Nanobody design against Streptomyces PqqD

The target is coenzyme PQQ synthesis protein D (PqqD) from Streptomyces, possibly a single domain of it. The site spans helices, a loop and strand edges, and mixes hydrophobic side chains with many acidic ones. Structures and binding outcomes here all come from computational prediction, and none has been measured in an assay.

Target sequence: MAAPHPFGPEAVPRRSMSARMRKFRGKLIVANGPHAVELDEIGTFVFKRVDGQATVQGIAEQLAAEYDVSVQVAAEDIGELLADLAGSGVVEATAP

Starting nanobody sequence: QVQLVESGGGLVQAGGSLRLSCTASGRTSSLYVMAWFRQAPGKERDRVSAILLSNGRAWYHDSVKGRFTISRDNAKNTVYLQMNSLKPEDTAVYYCAATKRLYSIGNDRQDYWGQGTQVTVSS

Predicted structure:
Amino acid sequence: MAAPHPFGPEAVPRRSMSARMRKFRGKLIVANGPHAVELDEIGTFVFKRVDGQATVQGIAEQLAAEYDVSVQVAAEDIGELLADLAGSGVVEATAP
Amino acid sequence: QVQLVESGGGLVQAGGSLRLSCTASGRTSSLYVMAWFRQAPGKERDRVSAILLSNGRAWYHDSVKGRFTISRDNAKNTVYLQMNSLKPEDTAVYYCAATKRLYSIGNDRQDYWGQGTQVTVSS
């Protein structure tokens, strides 16, 4: 059971202004100061679509289509991923 | 719970091949992704390859693309890593891992790990 977080289906995530990205050994690394997070393929897919415009639901629909999983599973996992990234200071929720 | 058991490691000459297997048991229906990681002495553990169990879509670290192939047999709850054209740099303990999530963050964010199998590639 997931802990509560602000990234429900209607949330609009955006990247923190101080977050930086680079590619290292074929992996995307996103950092905010000393806090660095290494993303896998699906994390990278999601992060690339975090633009302050798309909702979690909208990103989930794209993920579900690309990876052939249900939209509901995608939305739940995206929410948890974004909450983890927010804990590292690399993404934020905006008001819906 | 889920238990993961690896097999197939060993000693092989450079240029040779090995096939690793990882069989999951327990509540395996909760798993979305299985992966192979490796850790060489003095190095961090790195993700080598992963496979989405629903449709077989695979991911590979750049250093193994074209040489390694991950595959699955869902009826046996088993994933395989076919390792061809092995190099001394591939020497490591190889770990099977699995997650109940579609994503992972960092090299250690897996729900389940095997105990590892040694692969040694001699020059």

Numbering runs sequentially along each chain and follows no antibody scheme. In the starting model, the nanobody's CDR3 lies across the target's Val37, Ile42 and Leu81 and hydrogen bonds to Glu38 and Asp40, while CDR2 meets the target's Glu66 and Tyr67. Each mutant is made from, and compared with, the best design so far, called the template.

R57W in CDR2, together with I105K in CDR3, is predicted to weaken binding. The template's Arg57 forms a salt bridge and a backbone hydrogen bond with the target's Glu66, and its Ile105 packs against the target's Val37, Leu81 and Asp84. The mutant has no reliable pose. Either removing the charge pair or placing a charge on a largely hydrophobic patch could be responsible, and neither mutation is kept.

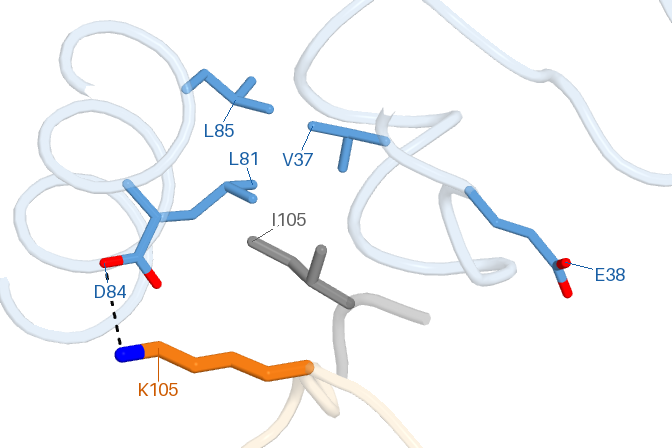
I105K beside the target's Val37, Leu81 and Asp84, with the old side chain gray, the new one orange and target residues blue. These views use one predicted model apiece and draw its polar contacts as dashes; the text goes by what most predictions agree on, which may be fewer bonds.

Y32R in CDR1 is predicted to be advantageous. Tyr32 rests on the target's Val73, which arginine only grazes. Elsewhere, the nanobody's Arg101 gains packing on the target's Asp77, while its Leu52 loses contact with the target's Tyr67. A positive charge may suit this acidic helix even without a direct salt bridge. The mutant becomes the template.

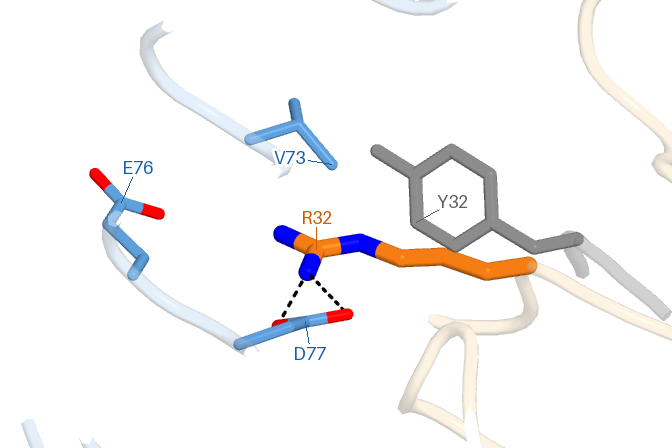
Y32R near the target's Val73, Glu76 and Asp77.

S104K in CDR3 brings a large predicted loss. Ser104 hydrogen bonds to the target's Asp40 through both its backbone and its hydroxyl, whereas the lysine mutant cannot be placed with confidence. Lysine complements aspartate in charge, but it is probably too long for a position held so close to the target.

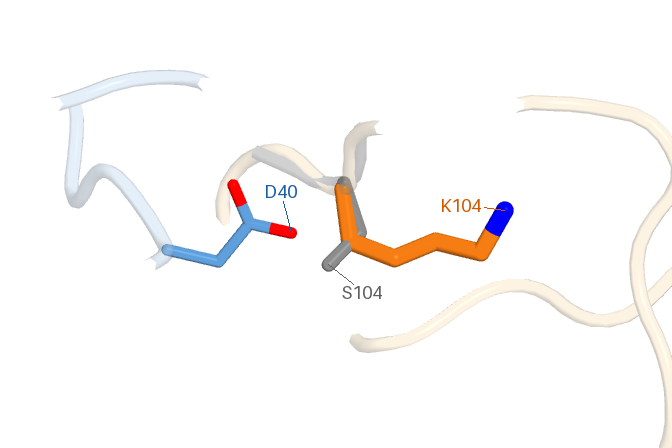
S104K next to the target's Asp40.

R32E is computed to be unfavorable. Like arginine, glutamate makes only marginal contact with the target's Val73, so packing does not separate them. Repulsion from the target's nearby Glu76 and Asp77 is a plausible cause, consistent with arginine's advantage over tyrosine. Arg32 stays.

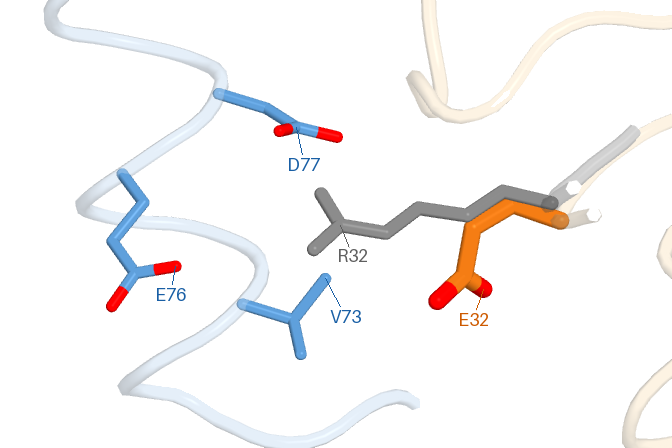
R32E near the target's Val73, Glu76 and Asp77.

W59R, at the end of CDR2, is predicted to be damaging. Trp59 covers the target's Glu41, Ile42 and Tyr67, but arginine merely brushes Asp40 and Glu41. The nanobody's Arg101 also loses its packing on the target's Asp77. The broad indole ring seems to serve this spot better than a positive charge, despite the acids nearby.

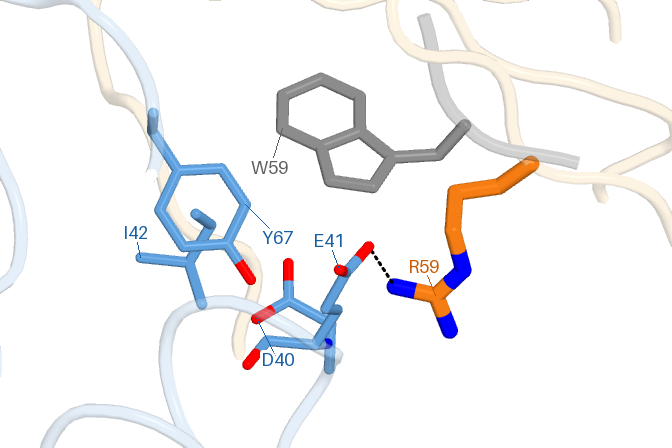
W59R with the target's Asp40, Glu41, Ile42 and Tyr67.

R109G in CDR3 gives a predicted gain. Arg109 forms a salt bridge with the target's Asp84, while glycine makes no lasting contact, and the nanobody's Leu52 regains its packing on the target's Tyr67. Exposed salt bridges often contribute little, and glycine may let the loop settle more comfortably, though the contacts do not establish this. Gly109 is carried forward.

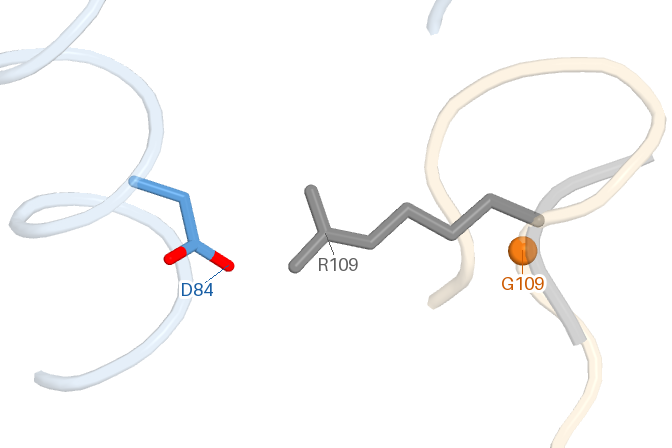
R109G near the target's Asp84.

Y103W in CDR3 is predicted to weaken binding sharply. Tyr103 packs against the target's Asp77, Glu80 and Leu81 and hydrogen bonds to Asp84. Tryptophan keeps that packing but hydrogen bonds to the backbone of Asp77 instead. This suggests that tyrosine's shape and the reach of its hydroxyl matter more than extra aromatic surface.

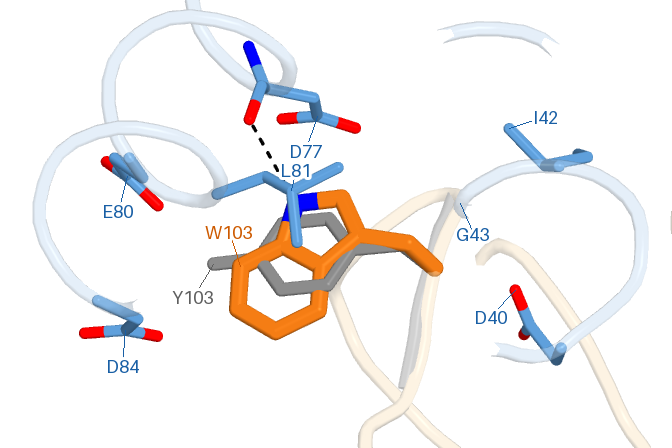
Y103W among the target's Asp77, Glu80, Leu81 and Asp84.

Combining L52G in CDR2 with S104E is computed to be strongly unfavorable. In the template, Leu52 packs on the target's Tyr67 and Val69, and Ser104 hydrogen bonds to the target's Asp40. No dependable pose emerges for the mutant. Glycine removes a hydrophobic side chain and glutamate brings a larger, like-charged group up to Asp40, but their effects cannot be separated.

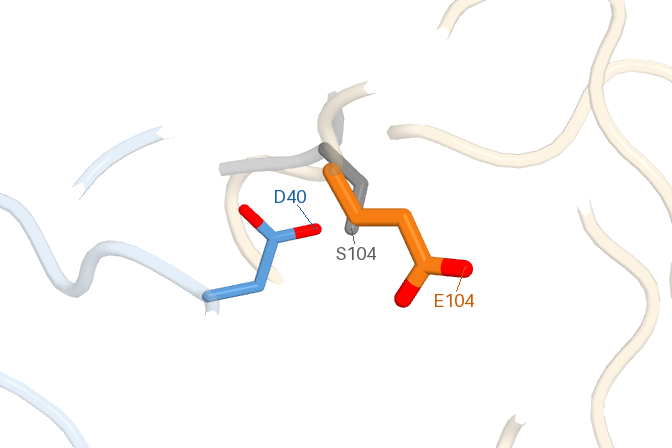
S104E next to the target's Asp40.

For S104H, the result is a predicted loss. Histidine keeps the backbone hydrogen bond to the target's Asp40, but packs against that residue in place of serine's side-chain hydrogen bond. As with lysine, the likely difficulty is bulk in a tight space. The template keeps its serine.

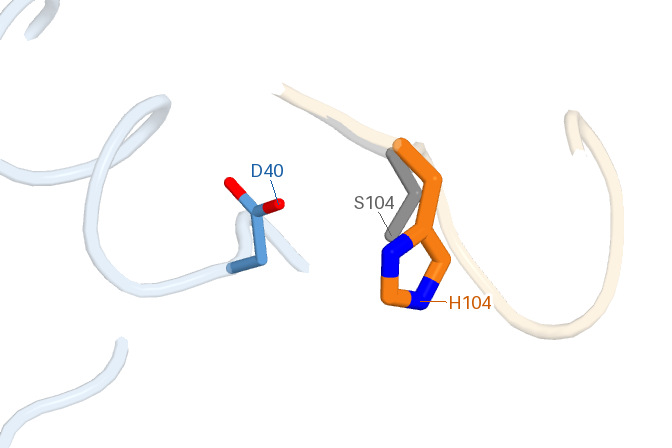
S104H next to the target's Asp40.

G106W in CDR3 is predicted to be severely damaging. Gly106 makes a backbone-to-backbone hydrogen bond with the target's Glu38, on a strand edge, and the tryptophan mutant has no convincing pose. Glycine allows close approach and unusual backbone angles, either of which a large side chain could disturb.

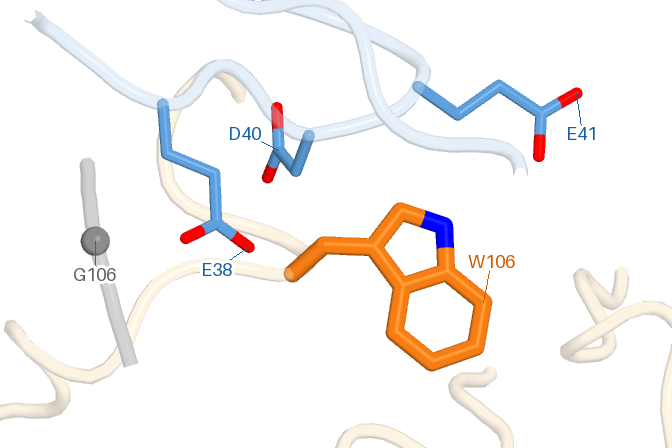
G106W laid onto the template's pose, with the target's Glu38, Asp40 and Glu41.

S104A and I105L together are predicted to strengthen binding. Ala104 gives up the hydroxyl's hydrogen bond to the target's Asp40 but keeps the backbone one, and Leu105 covers the target's Val37, Leu81 and Asp84 as isoleucine does. The salt bridge from the nanobody's framework Arg47 to the target's Asp40 disappears. The hydroxyl thus appears dispensable, and leucine may fit its patch better, but neither mutation can be credited alone. Both enter the template.

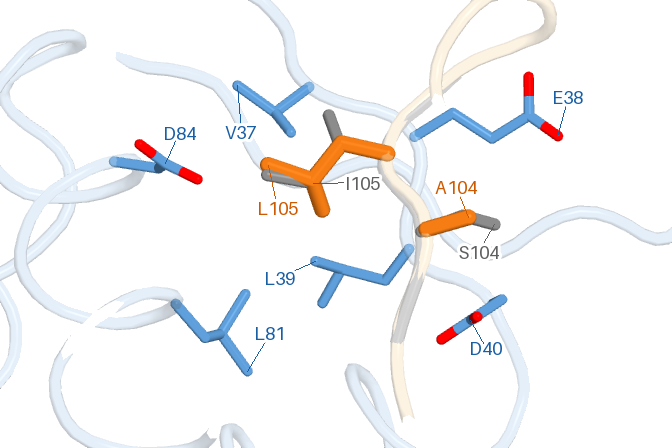
S104A and I105L with the target's Val37, Asp40, Leu81 and Asp84.

G106D with N107Y, both in CDR3, produces a large predicted loss. Asp106 hardly reaches the target's Glu38 and lacks glycine's backbone hydrogen bond, while Tyr107 loses the faint contact that asparagine has with the same residue. The nanobody's Arg57 gains a salt bridge to the target's Glu41, and its Asp46 loses one to the target's Lys27. An acid beside Glu38 may push the loop off the strand, although the tyrosine could also contribute.

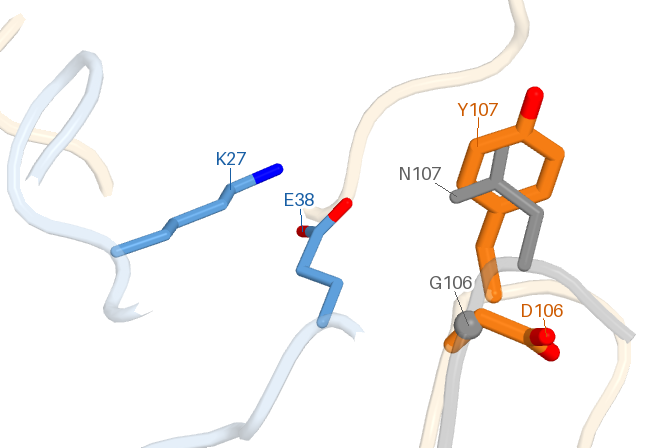
G106D and N107Y near the target's Lys27 and Glu38.

The CDR3 pair L102P and A104Y is computed to be highly unfavorable. Leu102 nestles among the target's Ile42, Val69, Val73 and Asp77 and hydrogen bonds to Asp77 through its backbone, while Ala104 makes its own backbone bond to the target's Asp40. The mutant's placement is uncertain. Proline has no backbone NH to donate and tyrosine is bulky for position 104, so either could be at fault.

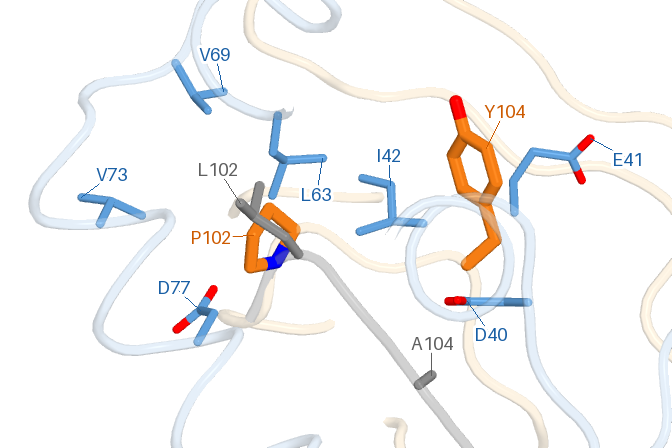
L102P and A104Y laid onto the template's pose, with the target's Asp40, Ile42, Val69, Val73 and Asp77.

R101Y in CDR3 is predicted to weaken binding considerably. Arg101 packs on the target's Asp77, and tyrosine touches both Asp77 and Glu80, but without a complementary charge. Farther away, the nanobody's Arg57 loses its hydrogen bond to the target's Glu66 backbone and gains a salt bridge to Glu41. The nanobody's Trp59 and Asp46 lose contact with the target's Tyr67 and Lys27, respectively. The missing charge and a shifted fit probably outweigh the added packing.

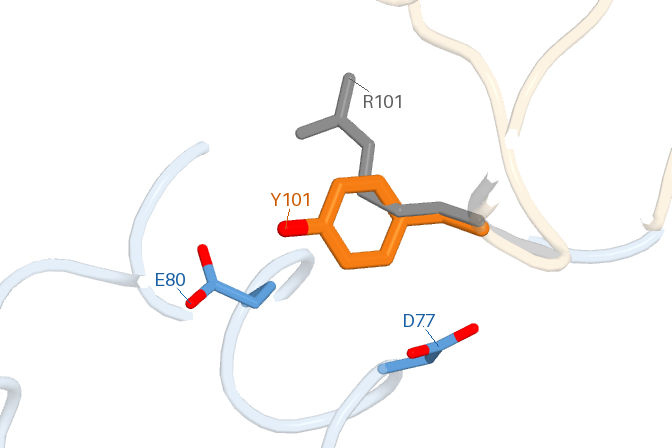
R101Y beside the target's Asp77 and Glu80.

G106L is predicted to be damaging. Leucine preserves the backbone hydrogen bond to the target's Glu38 and adds packing on Glu38, Leu39 and Asp40, but the nanobody's neighboring Leu105 comes away from the target's Leu81. Making room for a side chain here seems to displace the loop, which would fit the tryptophan and aspartate mutants too. Gly106 remains.

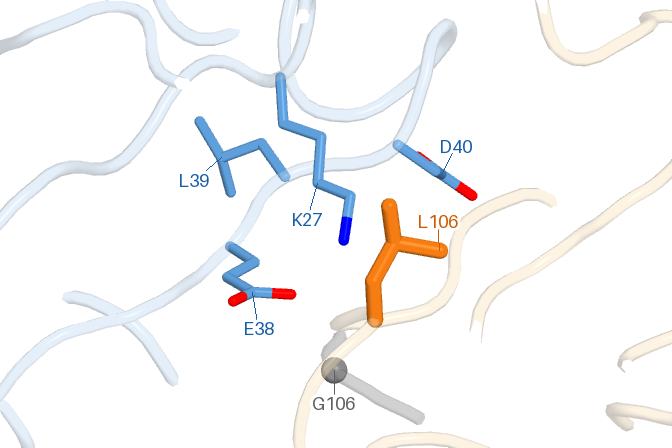
G106L against the target's Glu38, Leu39 and Asp40.

With R57L and L102R together, there is a steep predicted loss. The template's Arg57 pairs with the target's Glu66 and packs on Tyr67, and its Leu102 sits among the target's Ile42, Val69 and Val73. The mutant yields no trustworthy pose. Burying arginine in that hydrophobic pocket is likely costly, but the effect cannot be distinguished from that of removing the charge at position 57.

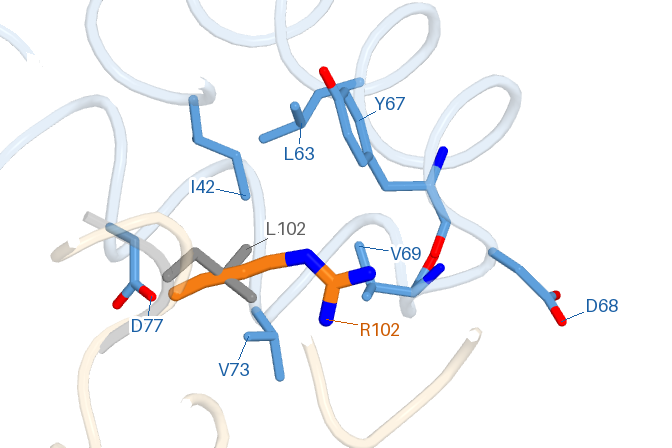
L102R laid onto the template's pose, with the target's Ile42, Val69, Val73 and Asp77.

N55S in CDR2 is computed to be favorable. Asn55 hydrogen bonds to the backbone of the target's Tyr67, whereas serine only skims Tyr67 and Asp68. The salt bridge between the nanobody's Asp46 and the target's Lys27 is also lost. These contacts do not explain the gain. The mutant becomes the template.

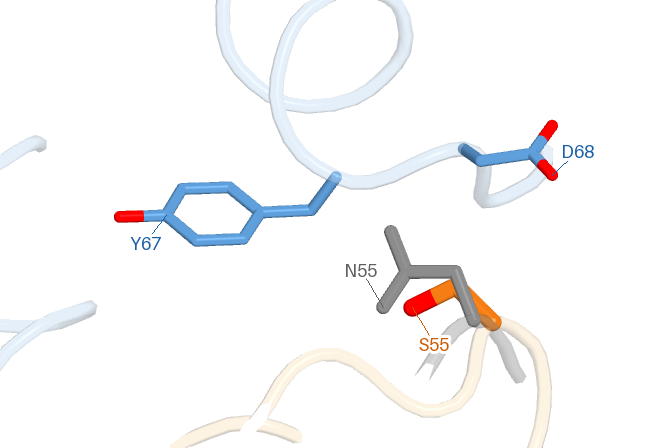
N55S near the target's Tyr67 and Asp68.

R57K is predicted to be tolerated, with essentially no change in binding. Lysine keeps arginine's packing on the target's Tyr67 but not its salt bridge to Glu66. That particular bridge therefore seems dispensable, at least while a long, positive side chain remains. The template retains Arg57.

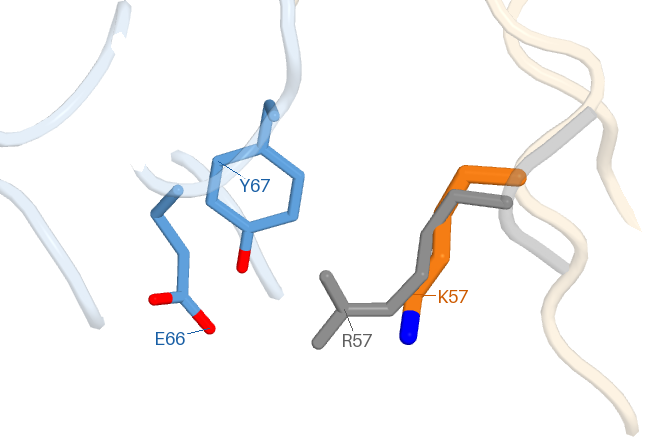
R57K with the target's Glu66 and Tyr67.

The best design carries Y32R, N55S, S104A, I105L and R109G. It has a confidently modelled interface and is predicted to bind far better than the starting nanobody.

Final nanobody sequence: QVQLVESGGGLVQAGGSLRLSCTASGRTSSLRVMAWFRQAPGKERDRVSAILLSSGRAWYHDSVKGRFTISRDNAKNTVYLQMNSLKPEDTAVYYCAATKRLYALGNDGQDYWGQGTQVTVSS

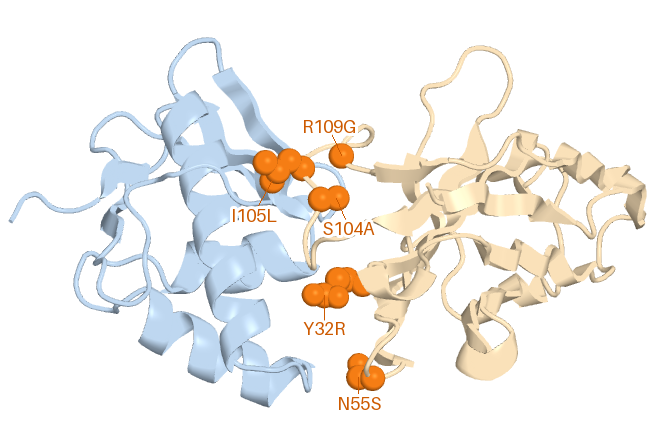
The final complex, with the target pale blue, the nanobody pale orange and the side chains that differ from the start as orange spheres.

The predictions favor a binder whose interface is carried by CDR3 positions 102 to 106. Leu102 fills the pocket formed by the target's Ile42, Val69 and Val73, Tyr103 lies on the target's Leu81 and hydrogen bonds to Asp84, and Leu105 covers the target's Val37 and Leu81. Small residues, alanine or serine at 104 and glycine at 106, accompany backbone hydrogen bonds to the target's Asp40 and Glu38. Around CDR2, the favored arrangement has Trp59 and Leu52 against the target's Tyr67, with arginine or lysine at 57. Arginine is preferred at binder positions 32 and 101, near the acidic helix, as are serine at 55 and glycine at 109, for less clear reasons.

The predictions argue against bulk at binder positions 104 and 106, tryptophan at 103, an acid at 32, and replacing Trp59 with arginine or Arg101 with tyrosine. Charged residues at 102 and 105 and proline at 102 also look risky, though they appear only in double mutants. On this acidic target, positive charge is favored at selected positions, but an extra salt bridge or added packing does not by itself improve predicted binding.